The target is nickel-responsive regulator 1 from Archaea, possibly a single domain of it. The site lies mostly across β-strands, where hydrophobic side chains sit among polar ones, and extends into nearby loops.

Target sequence: MEIISLSVDEETLDKIEKIQAEASFKGRSELIRKAVENLHRETQKNQKLEGKLNAVIVTRHPHQREQKIAEIAHRFDDVLTTQLHSKLDGDNCLEVFHTNGPAERVIELYNELEGSKNTESVNILPQNH

Starting minibinder, 70 residues: SEARMGELEAEAAADVRAIAAQGPFSEKELYRKVLERAYEVMKKVPEKDQQNVVAAHMMQHIEYMEARNQ

A model of the two together, with the target as the first chain:
């Protein structure tokens, strides 16, 4: 364990004290450790989003919404490698999108599919290496 | 949850390897067989997991093909 000394301004100190009171941290060392962990996690997320993203997106939607799903997907042909339609029991369908391209574009496709009234749900699974 | 997704990915990886061992299959043939298996598994899990089952199987197929082509 190493001891370090930190200088913080009044605004930051006020925030530290407020967080300690609200979150029941037992000391400033614990609070700082948690804050660093959170920031570390956030930085890693940004690095994944800045590059190319290889991901699978799966939608569940009613069959009658299939044309609208296709219209959305067509605007993202630049990142679509493969698209496969599968029927489920009843009137529901799955659409599988294998995407590979700029992360911003892949995430935009996901967000448009998720935000659409045409899907019941949308899942995305990025490749882990 | 992260633990649940890890379970689905591990099961998917095992499925892909088992199907590939029945081969050899072209990439399209393997893809189709893996998707068919994913559909079978999907029927056995709660609705909240069904899309993740399909996503995991398709991603594990992609990873398998990338490793094979190296």

Helix 3 of the binder lies over target V56, V58, H98 and L125, while helix 2 meets target T82, L84 and L94. All structures and changes in binding described here come from computation, with nothing measured at the bench. Each trial mutates the template, meaning the best design so far.

## Trial 1: Q51L

Binder Q51, on helix 3, hydrogen bonds to target S121 and N123 and to the backbone of V58 and S121. With leucine here, the design ranks better and becomes the template. L51 gives up those bonds but contacts target V58, T59, R60, S121, V122 and N123, and binder M58 picks up target V96. Broader packing probably outweighs the lost bonds.

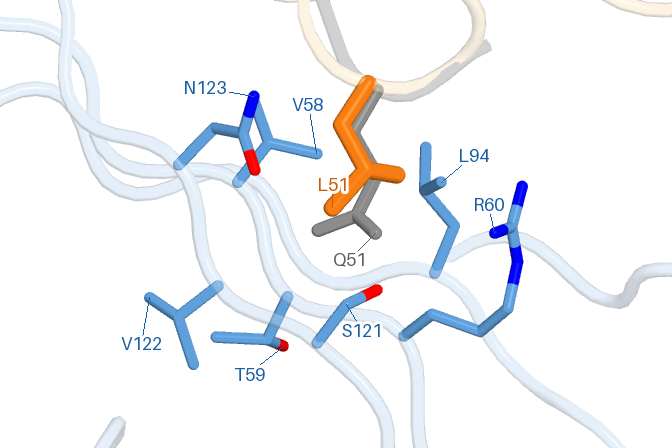
Q51L, with the old side chain in gray, the new in orange and target residues, including V58, R60 and N123, in blue. The close-ups each come from a single predicted structure, whose polar contacts are dashed; the description keeps to bonds found in a majority of the models.

## Trial 2: Y31E

Binder Y31, on helix 2, rests against target T82 and L84. Glutamate reduces predicted binding, so the template stands. E31 keeps only the L84 contact, and a negative charge may be costly beside that hydrophobic side chain.

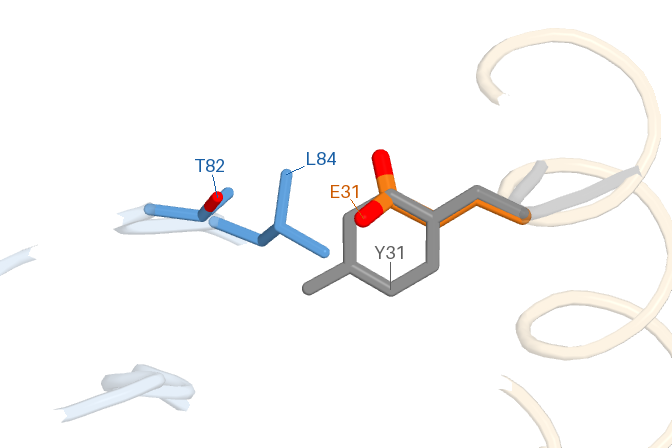
Y31E near target T82 and L84, with the old binder laid onto the new pose.

## Trial 3: L35M

One turn along helix 2, binder L35 also touches target L84. The methionine variant is a better predicted binder and is carried forward. M35 still meets L84, binder M58 gains target T82 and H98, and binder M42 picks up target L94, though binder L51 loses target T59. The flexible side chain may help its neighbours settle.

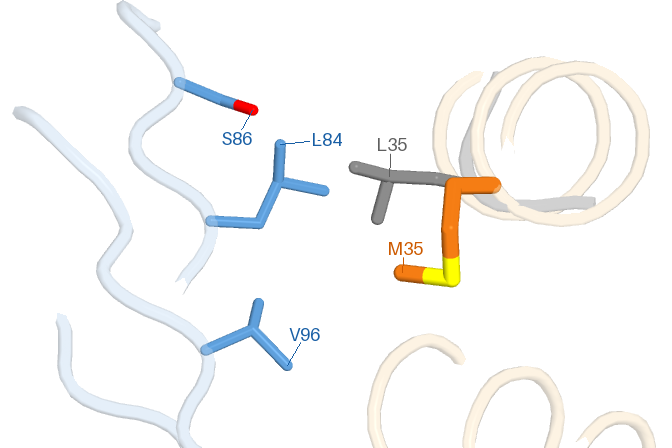
L35M with target L84, S86 and V96.

## Trial 4: E63Y

Binder E63, on helix 3, only grazes target Q127. Tyrosine ranks far worse and is dropped. Y63 lies against target Q127 and H129 and hydrogen bonds to the backbone of N128, added contacts that do not explain the decline.

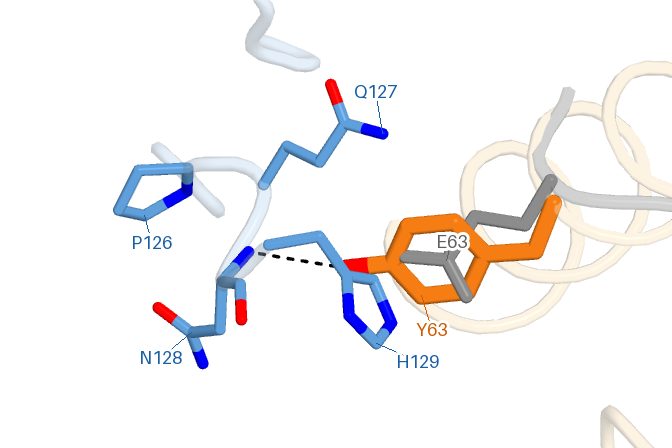
E63Y with target P126 through H129.

## Trial 5: M59N

From the middle of helix 3, binder M59 spans target A55, V56, L125 and Q127. The asparagine variant is predicted to bind far more weakly, and M59 stays. No reliable bound arrangement emerges. A short polar side chain probably cannot cover this largely hydrophobic patch.

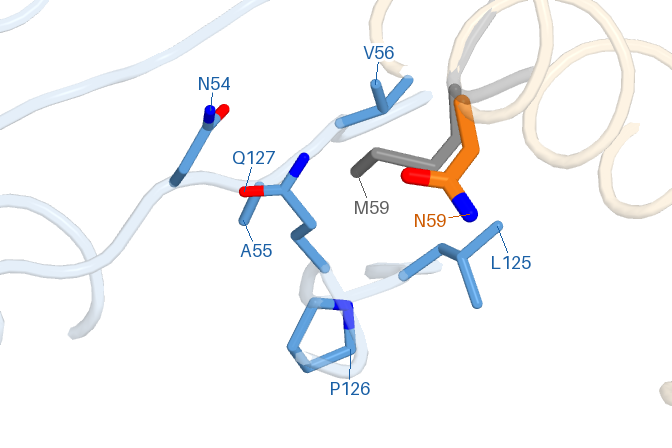
M59N laid onto the template's pose, near target A55, V56, L125 and Q127.

## Trial 6: L51V

Binder L51 contacts target V58, R60 and S121 through N123. Valine sharply reduces predicted binding and is not kept. V51 reaches only V58. Target R60 trades its hydrogen bond with binder Q50 for a salt bridge with binder E47, which also approaches the like-charged target E120. Binder Y31 loses target T82. Valine seems to lack the reach of both leucine and glutamine.

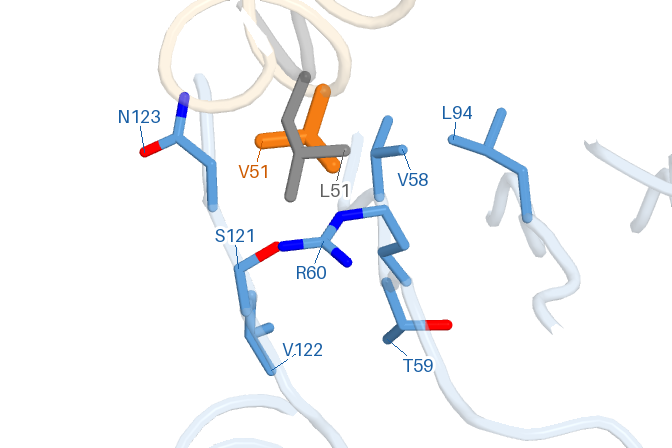
L51V with target V58, R60 and S121 through N123.

## Trial 7: A55F

Binder A55, on helix 3, sits against target L125. Phenylalanine makes a much poorer predicted binder, so alanine remains. The variant cannot be placed on the target with confidence. The helix likely lies too close to the strands here to admit a ring.

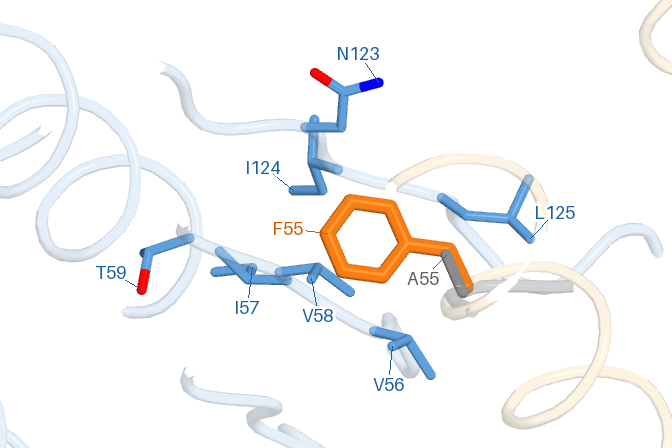
A55F laid onto the template's pose, near target V56, V58, N123 and L125.

## Trial 8: I62Y

Binder I62, on helix 3, leans on target H98. The tyrosine variant ranks far worse and is set aside. Its position on the target is uncertain, so crowding by the larger side chain is only a possible explanation.

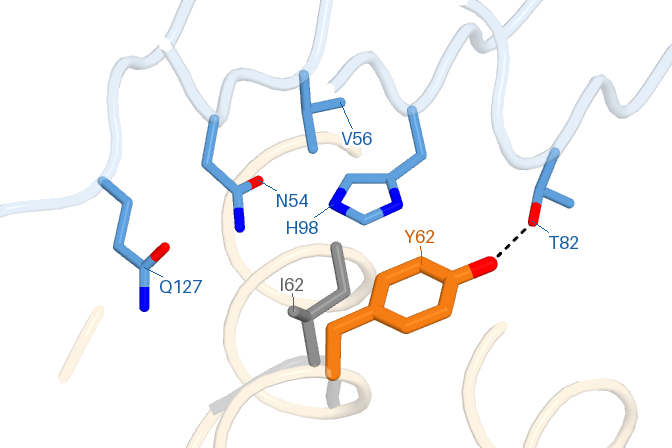
I62Y with target V56, T82 and H98.

## Trial 9: E66K

Near the end of helix 3, binder E66 hydrogen bonds to target Q127. Predicted binding is greatly reduced with lysine, and the template keeps E66. The modelled complex is too uncertain to read contacts from. Lysine reverses the charge and cannot accept a hydrogen bond, and either change could matter.

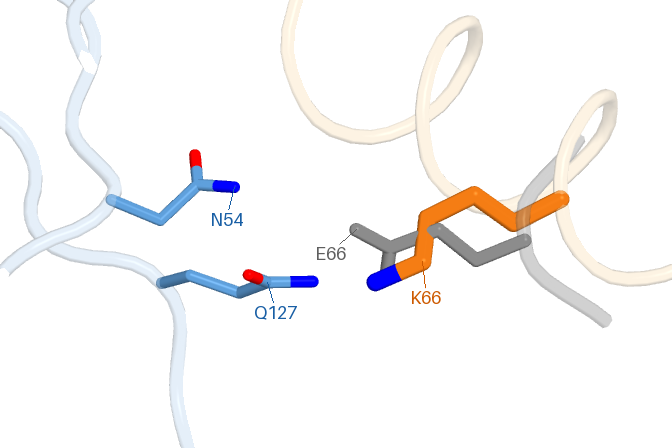
E66K with target N54 and Q127.

## Trial 10: E63F

This mutation returns to binder E63 and its marginal contact with target Q127. With phenylalanine, the design is predicted to bind much more weakly and is discarded. It has no well-defined placement. Both aromatic replacements fare badly, suggesting that bulk is unwelcome or that the glutamate's charge helps in a way its contacts do not show.

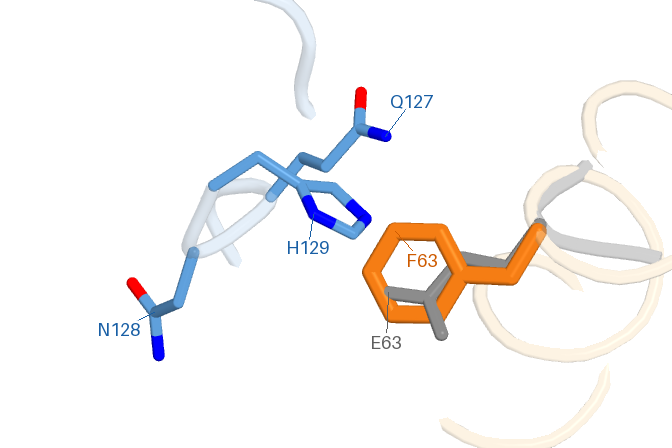
E63F with target Q127, N128 and H129.

## Trial 11: E47M

Binder E47, at the start of helix 3, has no consistent contact with the target. Methionine leaves predicted binding essentially unchanged and is not adopted. M47 just brushes target R60, probably too peripheral a contact to matter.

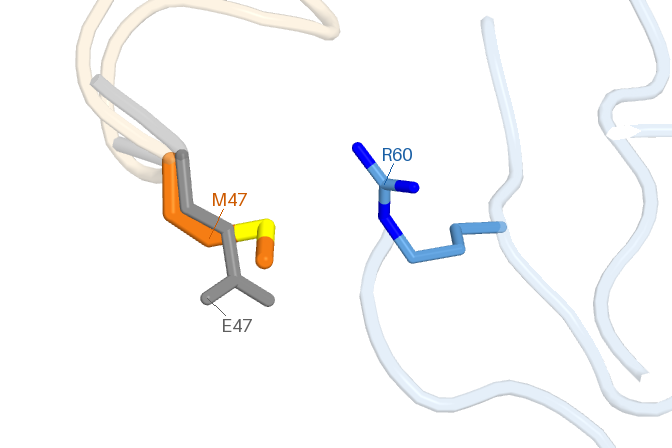
E47M with target R60.

## Trial 12: Y39N

In the template, Y39 on helix 2 hydrogen bonds to target S86 and lies against both S86 and L94. Asparagine ranks worse, so tyrosine stays. N39 only skims target S86 and L88, and appears too short to hold the hydrogen bond.

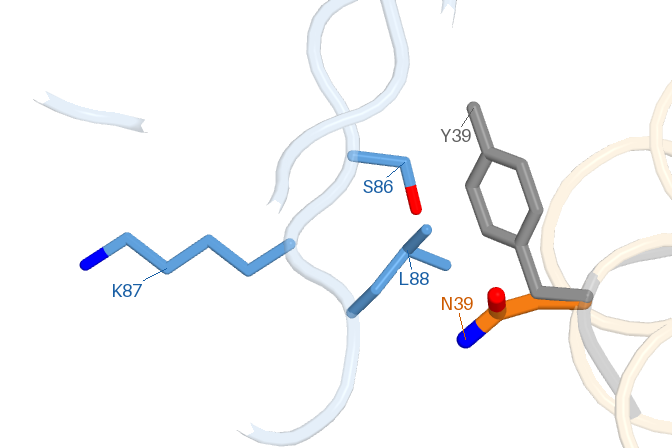
Y39N near target S86, K87 and L88, with the old binder laid onto the new pose.

## Trial 13: Y31Q

Binder Y31 still contacts target T82 and L84. The glutamine variant is predicted to bind far more tightly and becomes the template. Q31 touches only L84, while binder M35 loses target L84 and binder M58 loses target H98, so the contacts do not account for the gain. Glutamate is similar in size but ranked worse on an earlier template, which suggests that being uncharged matters here.

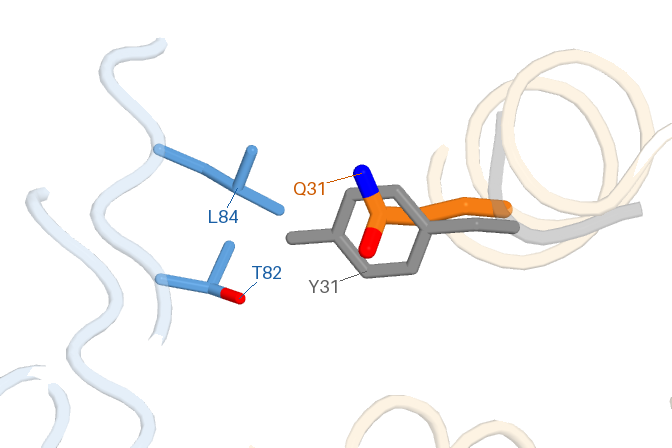
Y31Q with target T82 and L84.

## Trial 14: I62S

In the new template, binder I62 remains against target H98. Serine gives a far poorer predicted binder and is rejected. S62 scarcely reaches H98, binder M58 loses target T82, and binder E66 loses its bond to target Q127. New contacts from binder M35 to target V96 and binder V54 to target L94 apparently cannot offset the loosening at this end of helix 3.

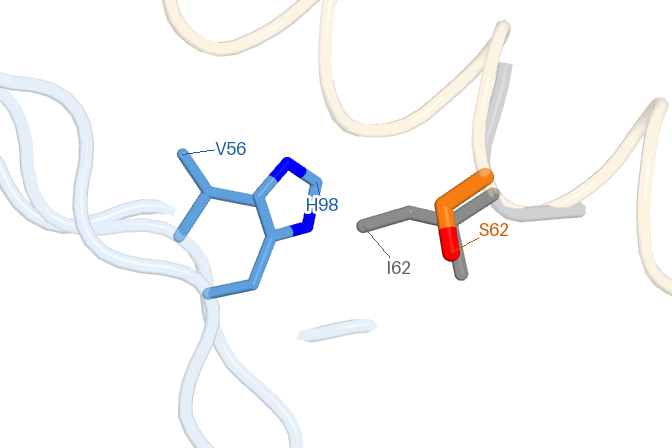
I62S with target V56 and H98.

## Trial 15: I62A

Alanine trims binder I62, the partner of target H98, to a methyl group. Predicted binding falls steeply, and the template is retained. The variant finds no dependable position on the target. Since alanine is nonpolar, lost volume is the likely problem it shares with serine.

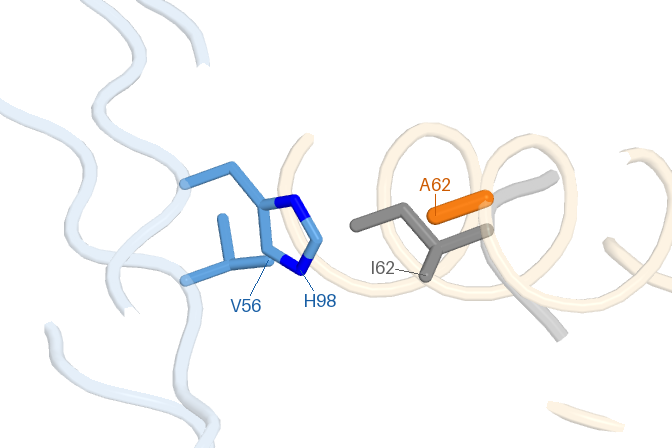
I62A with target V56 and H98.

## Trial 16: Y39Q

Binder Y39 bonds to target S86 and touches target L94. With glutamine, the design ranks about the same, and the template keeps tyrosine. Q39 preserves the S86 hydrogen bond without the packing. Binder M35 and M42 gain target V96 and L88 respectively, binder K43 forms a salt bridge with target D89, and binder M58 loses target T82. Reaching S86 may be what separates glutamine from asparagine.

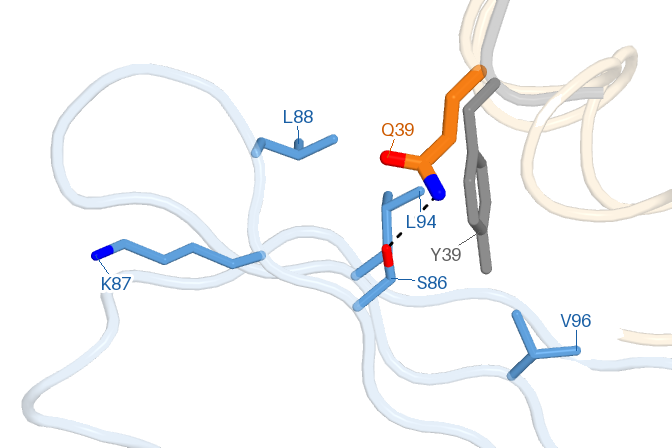
Y39Q with target S86, L88, L94 and V96.

## Trial 17: I62L

Leucine matches the size of binder I62, next to target H98, but branches one carbon farther out. The variant ranks far worse, and isoleucine stays. L62 still contacts H98, so no lost partner explains the result. Together with tyrosine, serine and alanine, it suggests a need for isoleucine's particular shape.

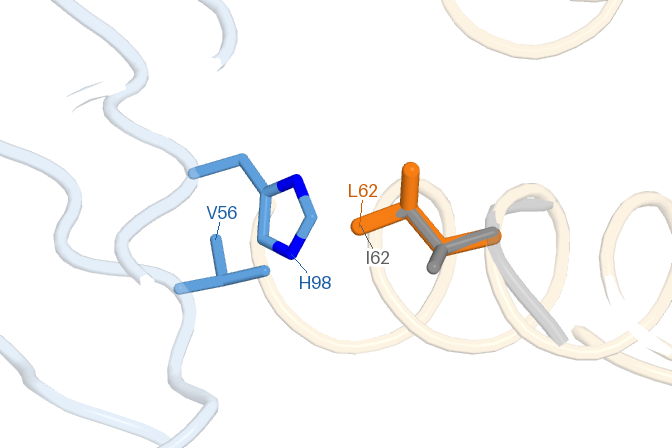
I62L with target V56 and H98.

## Trial 18: A56L

Binder A56, on helix 3, makes slight contact with target L125. Predicted binding is about level with leucine, which is not carried forward. L56 meets L125 more fully, but on helix 1, binder M5 loses L125 and binder E9 loses its hydrogen bond to target H129. The gain and losses may cancel.

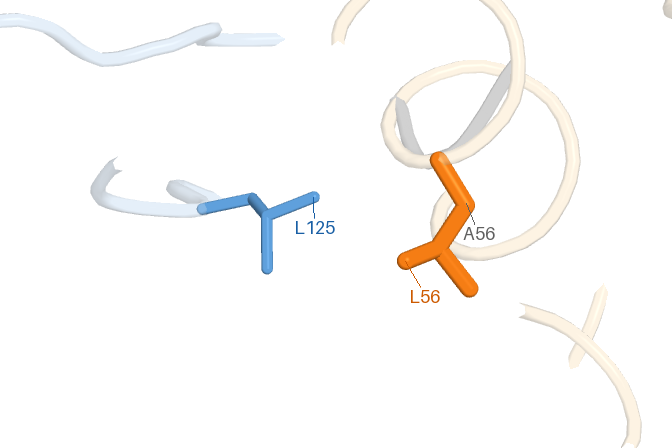
A56L with target L125.

## What the target wants

The best design is Y31Q+L35M+Q51L, from trial 13. It ranks far better than the start and has a confidently predicted interface.

Final sequence: SEARMGELEAEAAADVRAIAAQGPFSEKELQRKVMERAYEVMKKVPEKDQLNVVAAHMMQHIEYMEARNQ

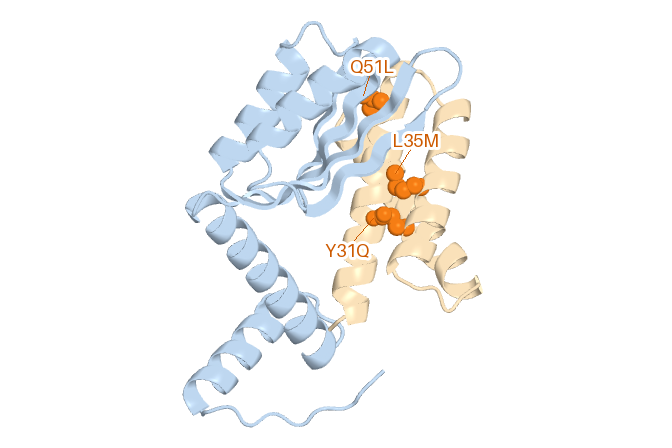
The final complex, with the target in pale blue, the binder in pale orange and the side chains of Y31Q+L35M+Q51L as orange spheres.

The predictions favor a closely fitted hydrophobic face on helix 3. Binder L51 reaches from target V58 and R60 to S121 through N123, and the small binder A55 fits against target L125. Binder M58, never itself varied, covers target V56, T82, L84 and V96. Binder M59 bridges target V56 and L125, and at binder position 62, against target H98, isoleucine is preferred to every replacement tried.

Around that face, the predictions favor glutamine at binder position 31, methionine at 35, tyrosine or glutamine at 39 to hydrogen bond with target S86, and glutamate at 66 to bond with target Q127. Methionine at binder position 47 and leucine at 56 bring no predicted benefit. The binder changes they disfavor are short side chains at 39, 51, 59 and 62, aromatic rings at 55, 62 and 63, glutamate at 31 and lysine at 66.